The target was the HTH-type transcriptional regulator SinR from Bacteroidota.

Target sequence: MLNFAFMDIKIKFGQKVKELRLEKGLSQEAFAHLAELDRTYISSIEKGDRNVSITVIEKIATALDIEITKLFEWKKE

Starting antibody Fv, with the heavy chain (HC) and light chain (LC) each numbered sequentially: VH: QVQLVQSGAEVKKPGASVKVSCKAFGYTFTKYSIHWVRQAPGQGLEWVGWILIRRGKTNYAQKFQGRVTMTRDTSISTAYMELSRLRSDDTAVYYCARDTSTFGAWDIWGQGTMVTVSS VL: DIQMTQSPSSVSASVGDRVTIACRASESIEDFFNWYQQRPGKAPQLLIYAASTLQSGVPSRFSGSGSGTDFTLTINSLQPEDFATYYCQQRYRYPLTFGGGTKLEIK

This is the structural model for those sequences.
Amino acid sequence: MLNFAFMDIKIKFGQKVKELRLEKGLSQEAFAHLAELDRTYISSIEKGDRNVSITVIEKIATALDIEITKLFEWKKE
Amino acid sequence: QVQLVQSGAEVKKPGASVKVSCKAFGYTFTKYSIHWVRQAPGQGLEWVGWILIRRGKTNYAQKFQGRVTMTRDTSISTAYMELSRLRSDDTAVYYCARDTSTFGAWDIWGQGTMVTVSS
Amino acid sequence: DIQMTQSPSSVSASVGDRVTIACRASESIEDFFNWYQQRPGKAPQLLIYAASTLQSGVPSRFSGSGSGTDFTLTINSLQPEDFATYYCQQRYRYPLTFGGGTKLEIK
Repeated sequence: MLNFAFMDIKIKFGQKVKELRLEKGLSQEAFAHLAELDRTYISSIEKGDRNVSITVIEKIATALDIEITKLFEWKKE
Repeated sequence: QVQLVQSGAEVKKPGASVKVSCKAFGYTFTKYSIHWVRQAPGQGLEWVGWILIRRGKTNYAQKFQGRVTMTRDTSISTAYMELSRLRSDDTAVYYCARDTSTFGAWDIWGQGTMVTVSS
Repeated sequence: DIQMTQSPSSVSASVGDRVTIACRASESIEDFFNWYQQRPGKAPQLLIYAASTLQSGVPSRFSGSGSGTDFTLTINSLQPEDFATYYCQQRYRYPLTFGGGTKLEIK
């Protein structure tokens, strides 16, 4: 039984990416196209299976049309 | 009060270019994207592309790649679509539409700009 | 490209009738799907987004259903202002595509 305050950082990031993507009305296919990333890689990021680079984070922010800082606005422990 | 107001009708010759403007009122222009759609007389709707206003990233339908350029000027809350090397089958009403951040709903449309390309 | 096939292409109906318009996607688009209404000489207007959610200000006589490949728009108790052309749209994959339209005419 996991408390969100103690969740892995990759899982927190992946959940925020998915939240923002769905808020923008983007399918994983459309989002991957805009970010210039593989759909499978997007799926892995959202599941928390990837430790993404700064360059990938910038591609995500560009595809969501947001400030990079929005990707890190989570509940803190 | 929220609206998109487009530039007036254009008559062009084949081979020319047209630039249609779409001015936003009543909302924070940089928070939303703008799509462009056209409708030939008596025909359906065809997506041309869109521009992500905050960062300026564009995405065009392949059919228009190389002939269309979408830009914006955030200082005057205006989006533009320029279509070059015009042909008679580019004759259409061109619409801009705001894409909300709520599940991709296009809630506000401009009034349309008729572009007539006559040989 | 994802093809959106609307049926019927036109329908004649009377005020008070119930009308159903169908739209089929050539592949699954989940619920990344909208309905628009276009009155003659006017810009399209959003009716329904996410397959089934009514846009603010749209009368409750309009409803949408479906997911995946098969979608329907239903208009209960037609009103004179409902005589227009209706377009479906997918937002799942680029290029974004519309159905060919269904023209609803007064009988």

All structures and binding outcomes described here were computed predictions, and none was measured experimentally.

The first mutant, HC L52I with HC S101I, ranked far lower than the starting design, which remained the template. HC Leu52 had rested against target Asp65, whereas the isoleucine met target Leu34, and HC position 101 stayed at the fringe of the interface. The pose shifted, and HC Arg54 lost its backbone hydrogen bond to target Asp65 along with nearby packing, which probably contributed to the decline.

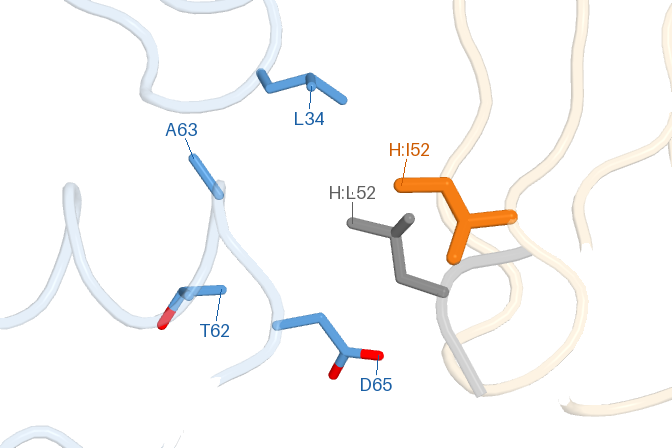
HC L52I is shown with the old side chain in gray, the new one in orange, and target Leu34, Thr62, Ala63 and Asp65 in blue. Each close-up shows one of several predicted models, with close polar atoms joined by dashes; the text counts only contacts that most of the models share.

Combining HC R55M with LC F32L, Y92Q and Y94H also gave a far lower rank. In the template, HC Arg55 hydrogen-bonded to target Thr62 and Ile66, while the LC aromatic residues covered much of the target from Gly25 to Leu34. The mutant could not be placed reliably, so the effects of losing the charge and changing the rings could not be separated.

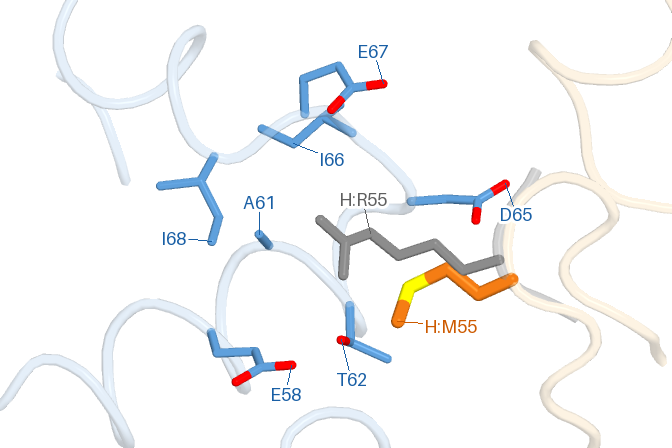
HC R55M is overlaid on the template pose beside target Glu58, Thr62, Asp65 and Ile66.

With HC R54Y and F103P, the design ranked higher and became the template. HC Tyr54 replaced a salt bridge to target Glu67 with a hydrogen bond and packing, as a ring tipped with a hydroxyl can. HC Pro103 gave up packing against target Leu22 and a backbone hydrogen bond with target Glu23. Elsewhere, HC Arg55 gained a salt bridge to target Glu58. The gains apparently outweighed the losses, although neither mutation was tested alone.

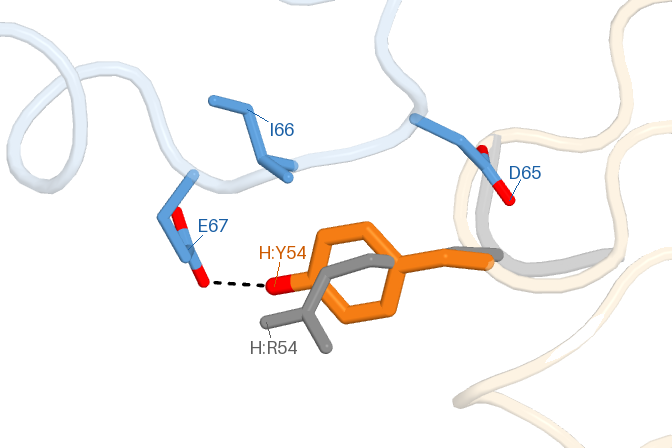
HC R54Y is shown with target Asp65, Ile66 and Glu67.

HC I53H together with HC R55Y ranked lower than this template. Both positions kept their backbone hydrogen bonds to target Asp65. The neutral tyrosine, however, lost the arginine's salt bridge to target Glu58 and its hydrogen bonds to target Ala61 and Thr62, a plausible cost. HC Lys57 also drew away from target Leu34.

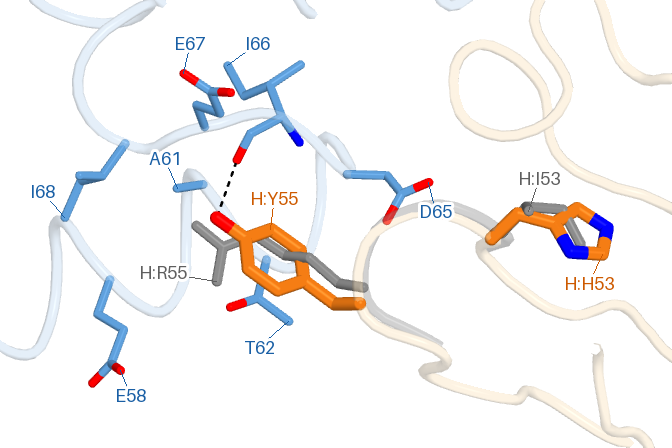
HC R55Y and I53H appear near target Glu58, Ala61, Thr62 and Asp65.

A mutant carrying HC I53L and R55E ranked far lower. No dependable pose emerged, but the glutamate introduced a negative charge where arginine had paired with target Glu58 and lain against target Asp65. Repulsion from this acidic patch may have contributed.

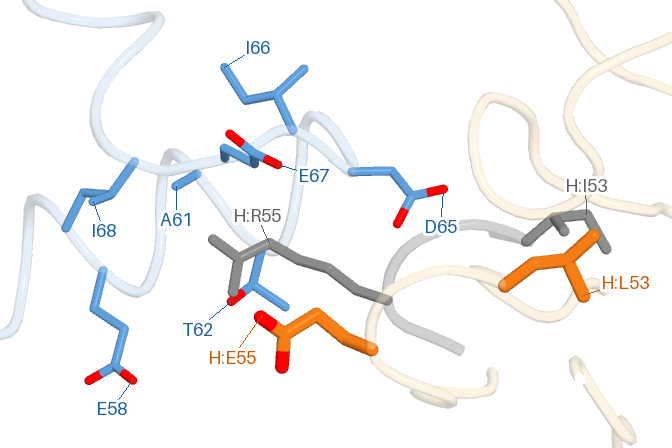
HC R55E and I53L are drawn with target Glu58, Thr62, Asp65 and Glu67.

Pairing HC K31F with LC Y92N likewise left the design ranked far lower. HC Lys31 had only grazed target Lys24, whereas LC Tyr92 had packed against target Ser27 and Glu29. Exchanging that broad ring for a small amide was the more obvious loss, but the mutant's placement was too uncertain to confirm this.

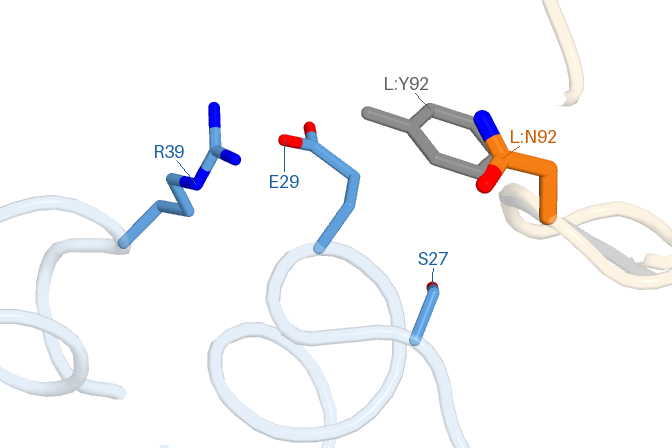
LC Y92N is superimposed on the template pose near target Ser27, Glu29 and Arg39.

The mutant with HC R55L and LC R91M ranked far lower than the template. Leucine could not supply the salt bridge from HC Arg55 to target Glu58, nor could methionine donate the hydrogen bonds that LC Arg91 had made to the backbone of target Lys24 and Gly25. Either loss might explain why no convincing complex was predicted.

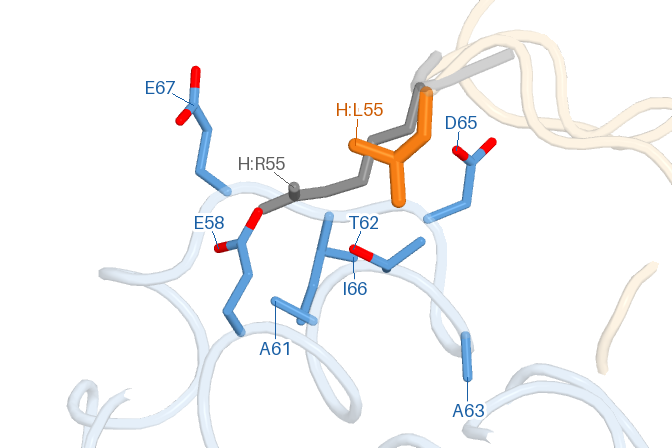
HC R55L is laid onto the template pose with target Glu58, Ala61, Thr62 and Asp65.

Introducing HC L52P, K57R and G104T with LC Y92F lowered the rank. HC Pro52 still lay against target Asp65, HC Arg57 kept the salt bridge to target Glu36, HC Thr104 added packing against target Gly25, and LC Phe92 preserved the tyrosine's contacts. The cost may have been indirect, since HC Arg55 lost its hydrogen bond to target Ile66, HC Asn59 its packing against target Leu34, and LC Arg91 its hydrogen bond to target Lys24.

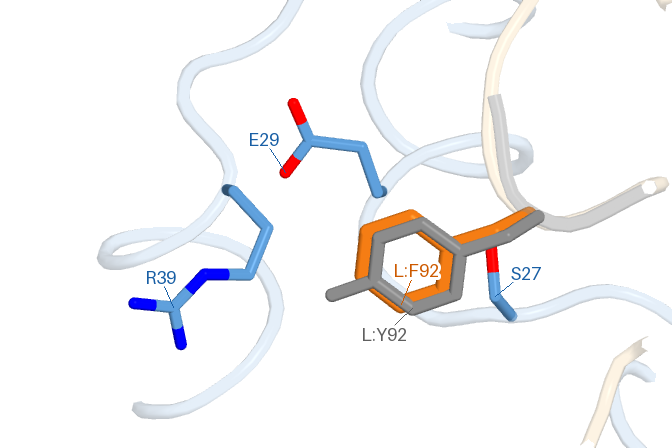
LC Y92F is shown beside target Ser27, Glu29 and Arg39.

HC L52R, I53H, R55Y and K57Y together ranked higher and were carried forward. HC Arg52 kept the packing against target Asp65 and added hydrogen bonds to the backbone of target Thr62 and Ala63. These lie near a helix end, where exposed carbonyls generally suit a positively charged donor. HC His53 hydrogen-bonded to target Lys24, and HC Tyr55 and Tyr57 leaned on target Ile66 and Thr62, respectively, although the salt bridges from positions 55 and 57 were gone. Because HC I53H and R55Y had ranked lower as a pair, the difference lay with HC L52R, K57Y or both.

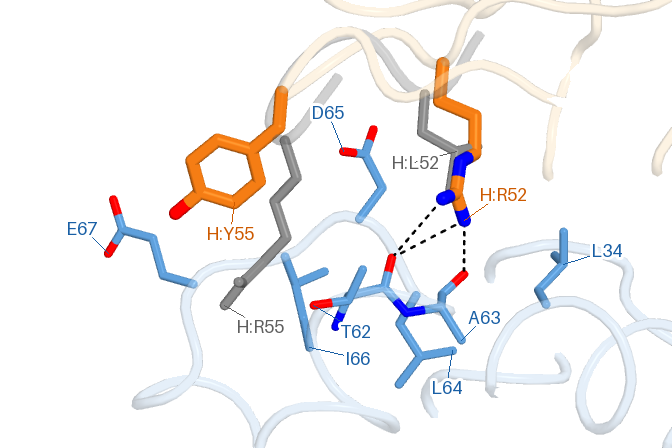
HC R55Y and L52R appear with target Thr62, Ala63, Asp65 and Ile66.

Against the new template, HC R52I, H53M, Y54S and Y55R ranked far lower. Neither HC Ile52 nor HC Met53 stayed in consistent contact with the target. HC Ser54 hydrogen-bonded to target Asp65 and HC Arg55 touched target Thr62, but the backbone hydrogen bonds from this loop to target Asp65 disappeared. The loop as a whole seemed to have lost its seating.

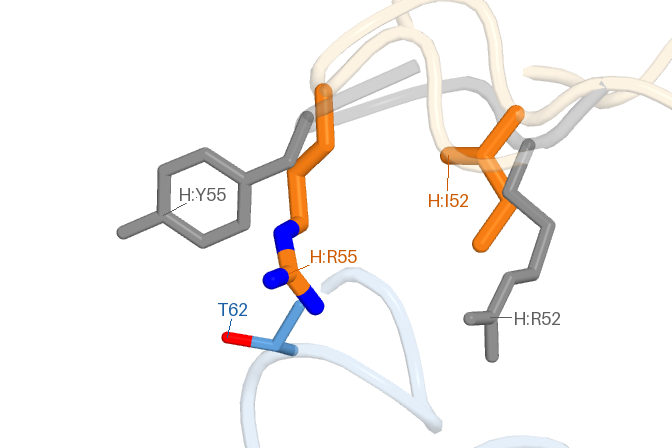
HC R52I and Y55R are shown near target Thr62, with the template laid onto the mutant's pose.

A far lower rank also followed HC W50V with LC F32W. HC Trp50 had covered the hydrophobic target Leu34, and LC Phe32 had fitted against target Leu26 and Ser27. Valine may have been too small for the former site or tryptophan too bulky for the latter, but there was no reliable pose in which to check.

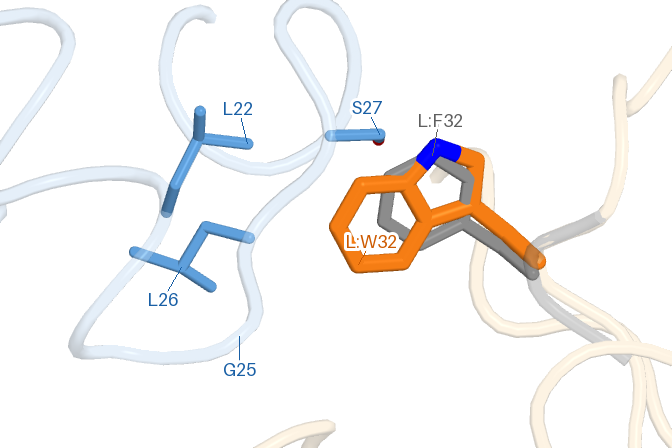
LC F32W is drawn with target Leu22, Gly25, Leu26 and Ser27.

The combination of HC H53M, Y55R, S101E and T102S ranked far lower. HC Met53 lost the histidine's hydrogen bonds to target Lys24 and Asp65, and HC Ser102 lost the bond to the backbone of target Glu23. The restored HC Arg55 did not recover its earlier pairing with target Glu58. A new salt bridge from HC Glu101 to target Lys24 was evidently not enough to compensate.

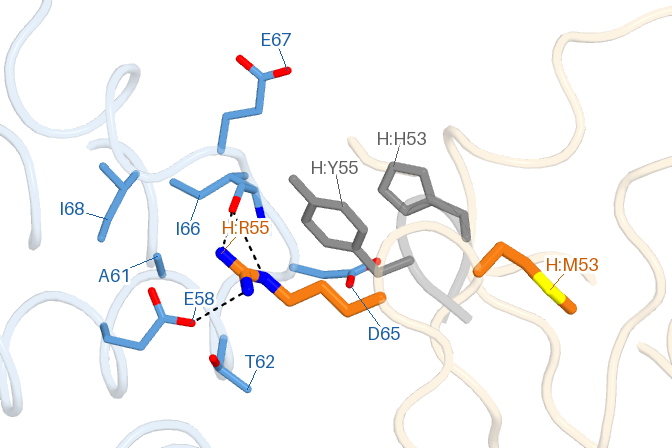
HC Y55R and H53M are shown with target Glu58, Thr62, Asp65 and Ile66.

When HC R52L was paired with HC H53Y, the mutant again ranked far lower. HC Tyr53 reproduced the histidine's hydrogen bonds, while HC Leu52 kept the packing against target Asp65 but could not bond to the backbone of target Thr62 and Ala63. This suggested that losing the arginine was the larger cost, although HC Ser101 also stopped packing against target Lys24.

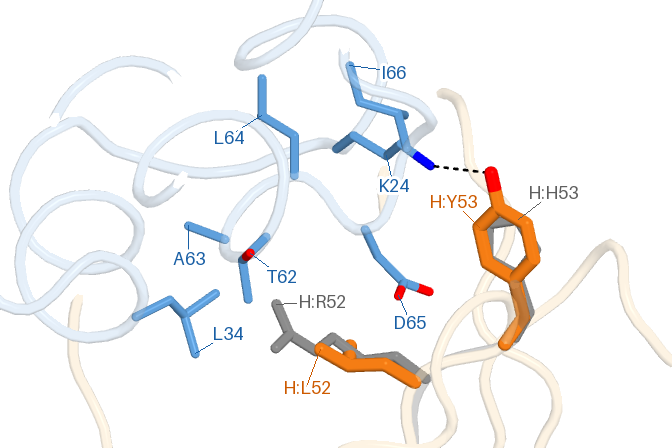
HC R52L and H53Y appear beside target Lys24, Thr62, Ala63 and Asp65.

HC R52N with HC S101G ranked far lower as well. HC Asn52 touched target Asp65 but made no hydrogen bond to target Thr62 or Ala63, presumably because its amide lacked the reach of arginine. HC Gly101 retained the backbone hydrogen bond with target Gly25 and lost the packing against target Lys24.

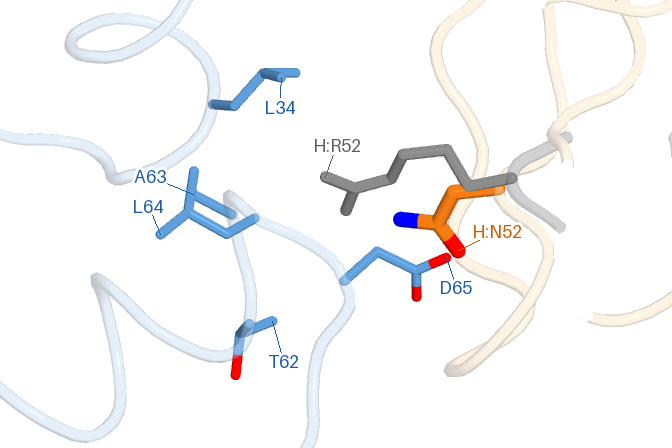
HC R52N is drawn with target Leu34, Thr62, Ala63 and Asp65.

HC S101G combined instead with LC Y92F ranked about level with the template, which was retained. LC Phe92 kept the tyrosine's contacts with target Ser27, Glu29 and Ala30, suggesting that the hydroxyl was dispensable. HC Gly101 behaved as in the preceding mutant, which implicated HC R52N in that large decline.

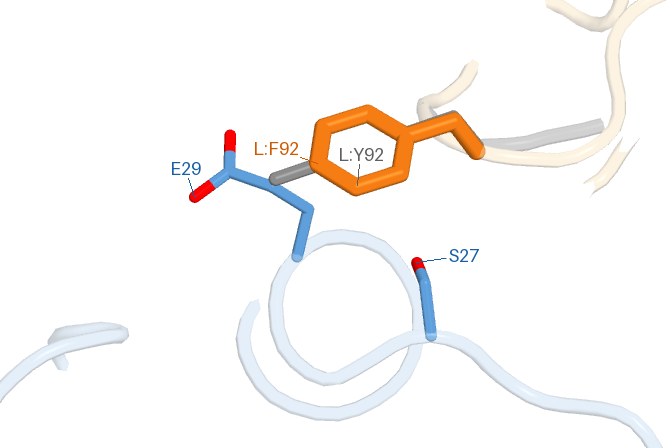
LC Y92F is shown against target Ser27 and Glu29.

The mutant bearing HC N59T and LC R91K ranked higher and took over as the template. Both positions were peripheral before and after, with HC Thr59 near target His33 and Leu34, and LC Lys91 near target Gly25, Ser27 and Ala30. Elsewhere, HC Tyr54 gained packing against target Ile66, and HC Tyr55 against target Thr62 and Asp65, while HC contacts with target Glu23 and Lys24 were lost. Closer seating of the tyrosines may have helped, but the mutated residues' own contacts did not explain the gain.

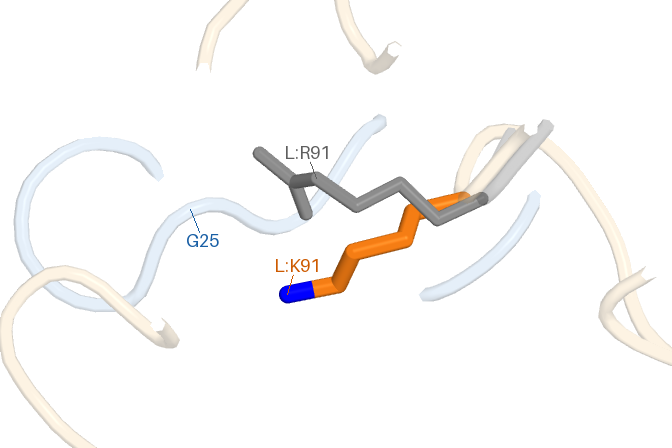
LC R91K appears with target Gly25.

LC F32Y and Y94L brought the rank lower. LC Tyr32 added a hydrogen bond to the backbone of target Leu26 but no longer packed against target Gly25, and the smaller LC Leu94 kept target His33 and Leu34 while losing Ala30. HC Tyr54 and Tyr55 also gave up their recently gained packing. New hydrogen bonds apparently did not offset the altered fit.

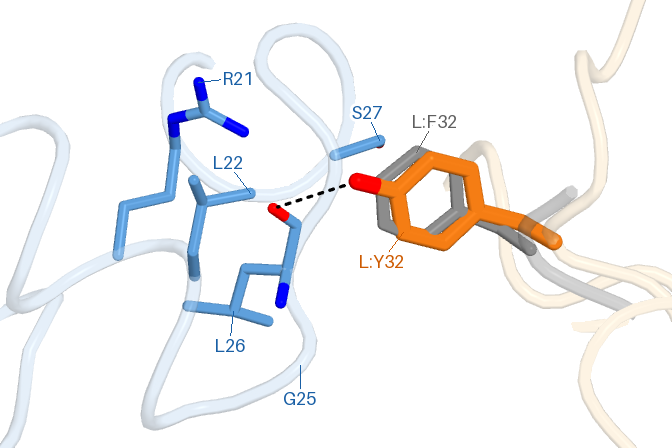
LC F32Y is shown near target Arg21, Leu22, Gly25, Leu26 and Ser27.

With HC S33E, H53S and Y55F plus LC F32Q, the design ranked far lower. HC Glu33 added a negative charge at a position bordering target Asp65, and HC Phe55 lacked the hydroxyl that had probably bonded to the backbone of target Ile66. LC Gln32 removed the ring lying over target Gly25 to Ser27. The predicted pose was unreliable, so these remained only possible causes.

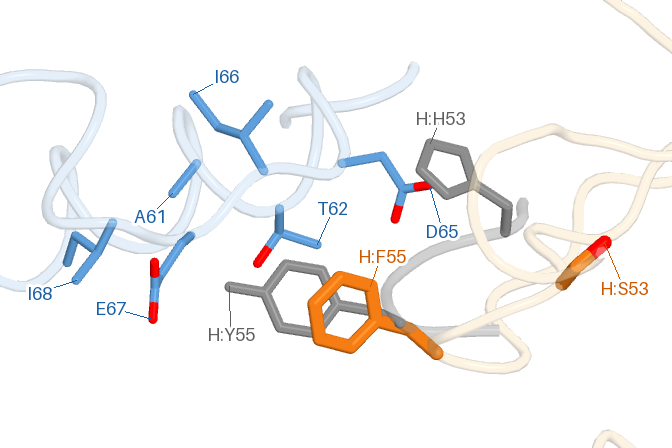
HC Y55F and H53S are overlaid on the template pose beside target Thr62, Asp65, Ile66 and Glu67.

The best design overall carried HC L52R, I53H, R54Y, R55Y, K57Y, N59T and F103P with LC R91K. It ranked far higher than the starting design, and its interface was predicted with confidence.

Final sequence: VH: QVQLVQSGAEVKKPGASVKVSCKAFGYTFTKYSIHWVRQAPGQGLEWVGWIRHYYGYTTYAQKFQGRVTMTRDTSISTAYMELSRLRSDDTAVYYCARDTSTPGAWDIWGQGTMVTVSS VL: DIQMTQSPSSVSASVGDRVTIACRASESIEDFFNWYQQRPGKAPQLLIYAASTLQSGVPSRFSGSGSGTDFTLTINSLQPEDFATYYCQQKYRYPLTFGGGTKLEIK

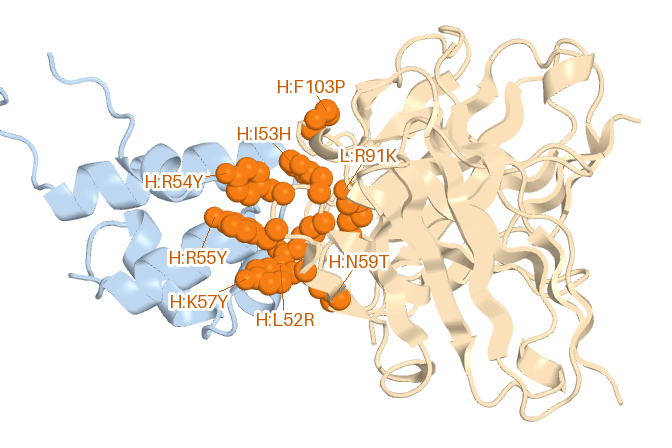
The whole final complex is shown with the target in pale blue, the binder in pale orange, and side chains that differ from the start as orange spheres.

The predictions favored a binder whose HC CDR2 loop engaged the target from Thr62 to Glu67, with the backbone of HC residues 53 to 55 hydrogen-bonded to target Asp65. The best-supported preference was for a long, positively charged donor at HC position 52, where arginine reached the backbone of target Thr62 and Ala63. Alongside it, the favored loop had histidine at HC position 53 and tyrosines at HC positions 54, 55 and 57 for broad packing. The choice at HC position 55 depended on its neighbors, with arginine serving in the earlier loop and tyrosine in the remodeled one.

Over target Gly25 to Leu34, the predictions favored keeping the aromatic residues HC Trp50 and LC Phe32, Tyr92 and Tyr94, with phenylalanine apparently acceptable at LC position 92 and a basic residue at LC position 91. They disfavored mutants that shortened HC Arg52, placed an acidic or purely hydrophobic side chain at HC position 55, or substantially resized these rings. Because mutations always came in combination, each of these preferences was an inference about predicted binding.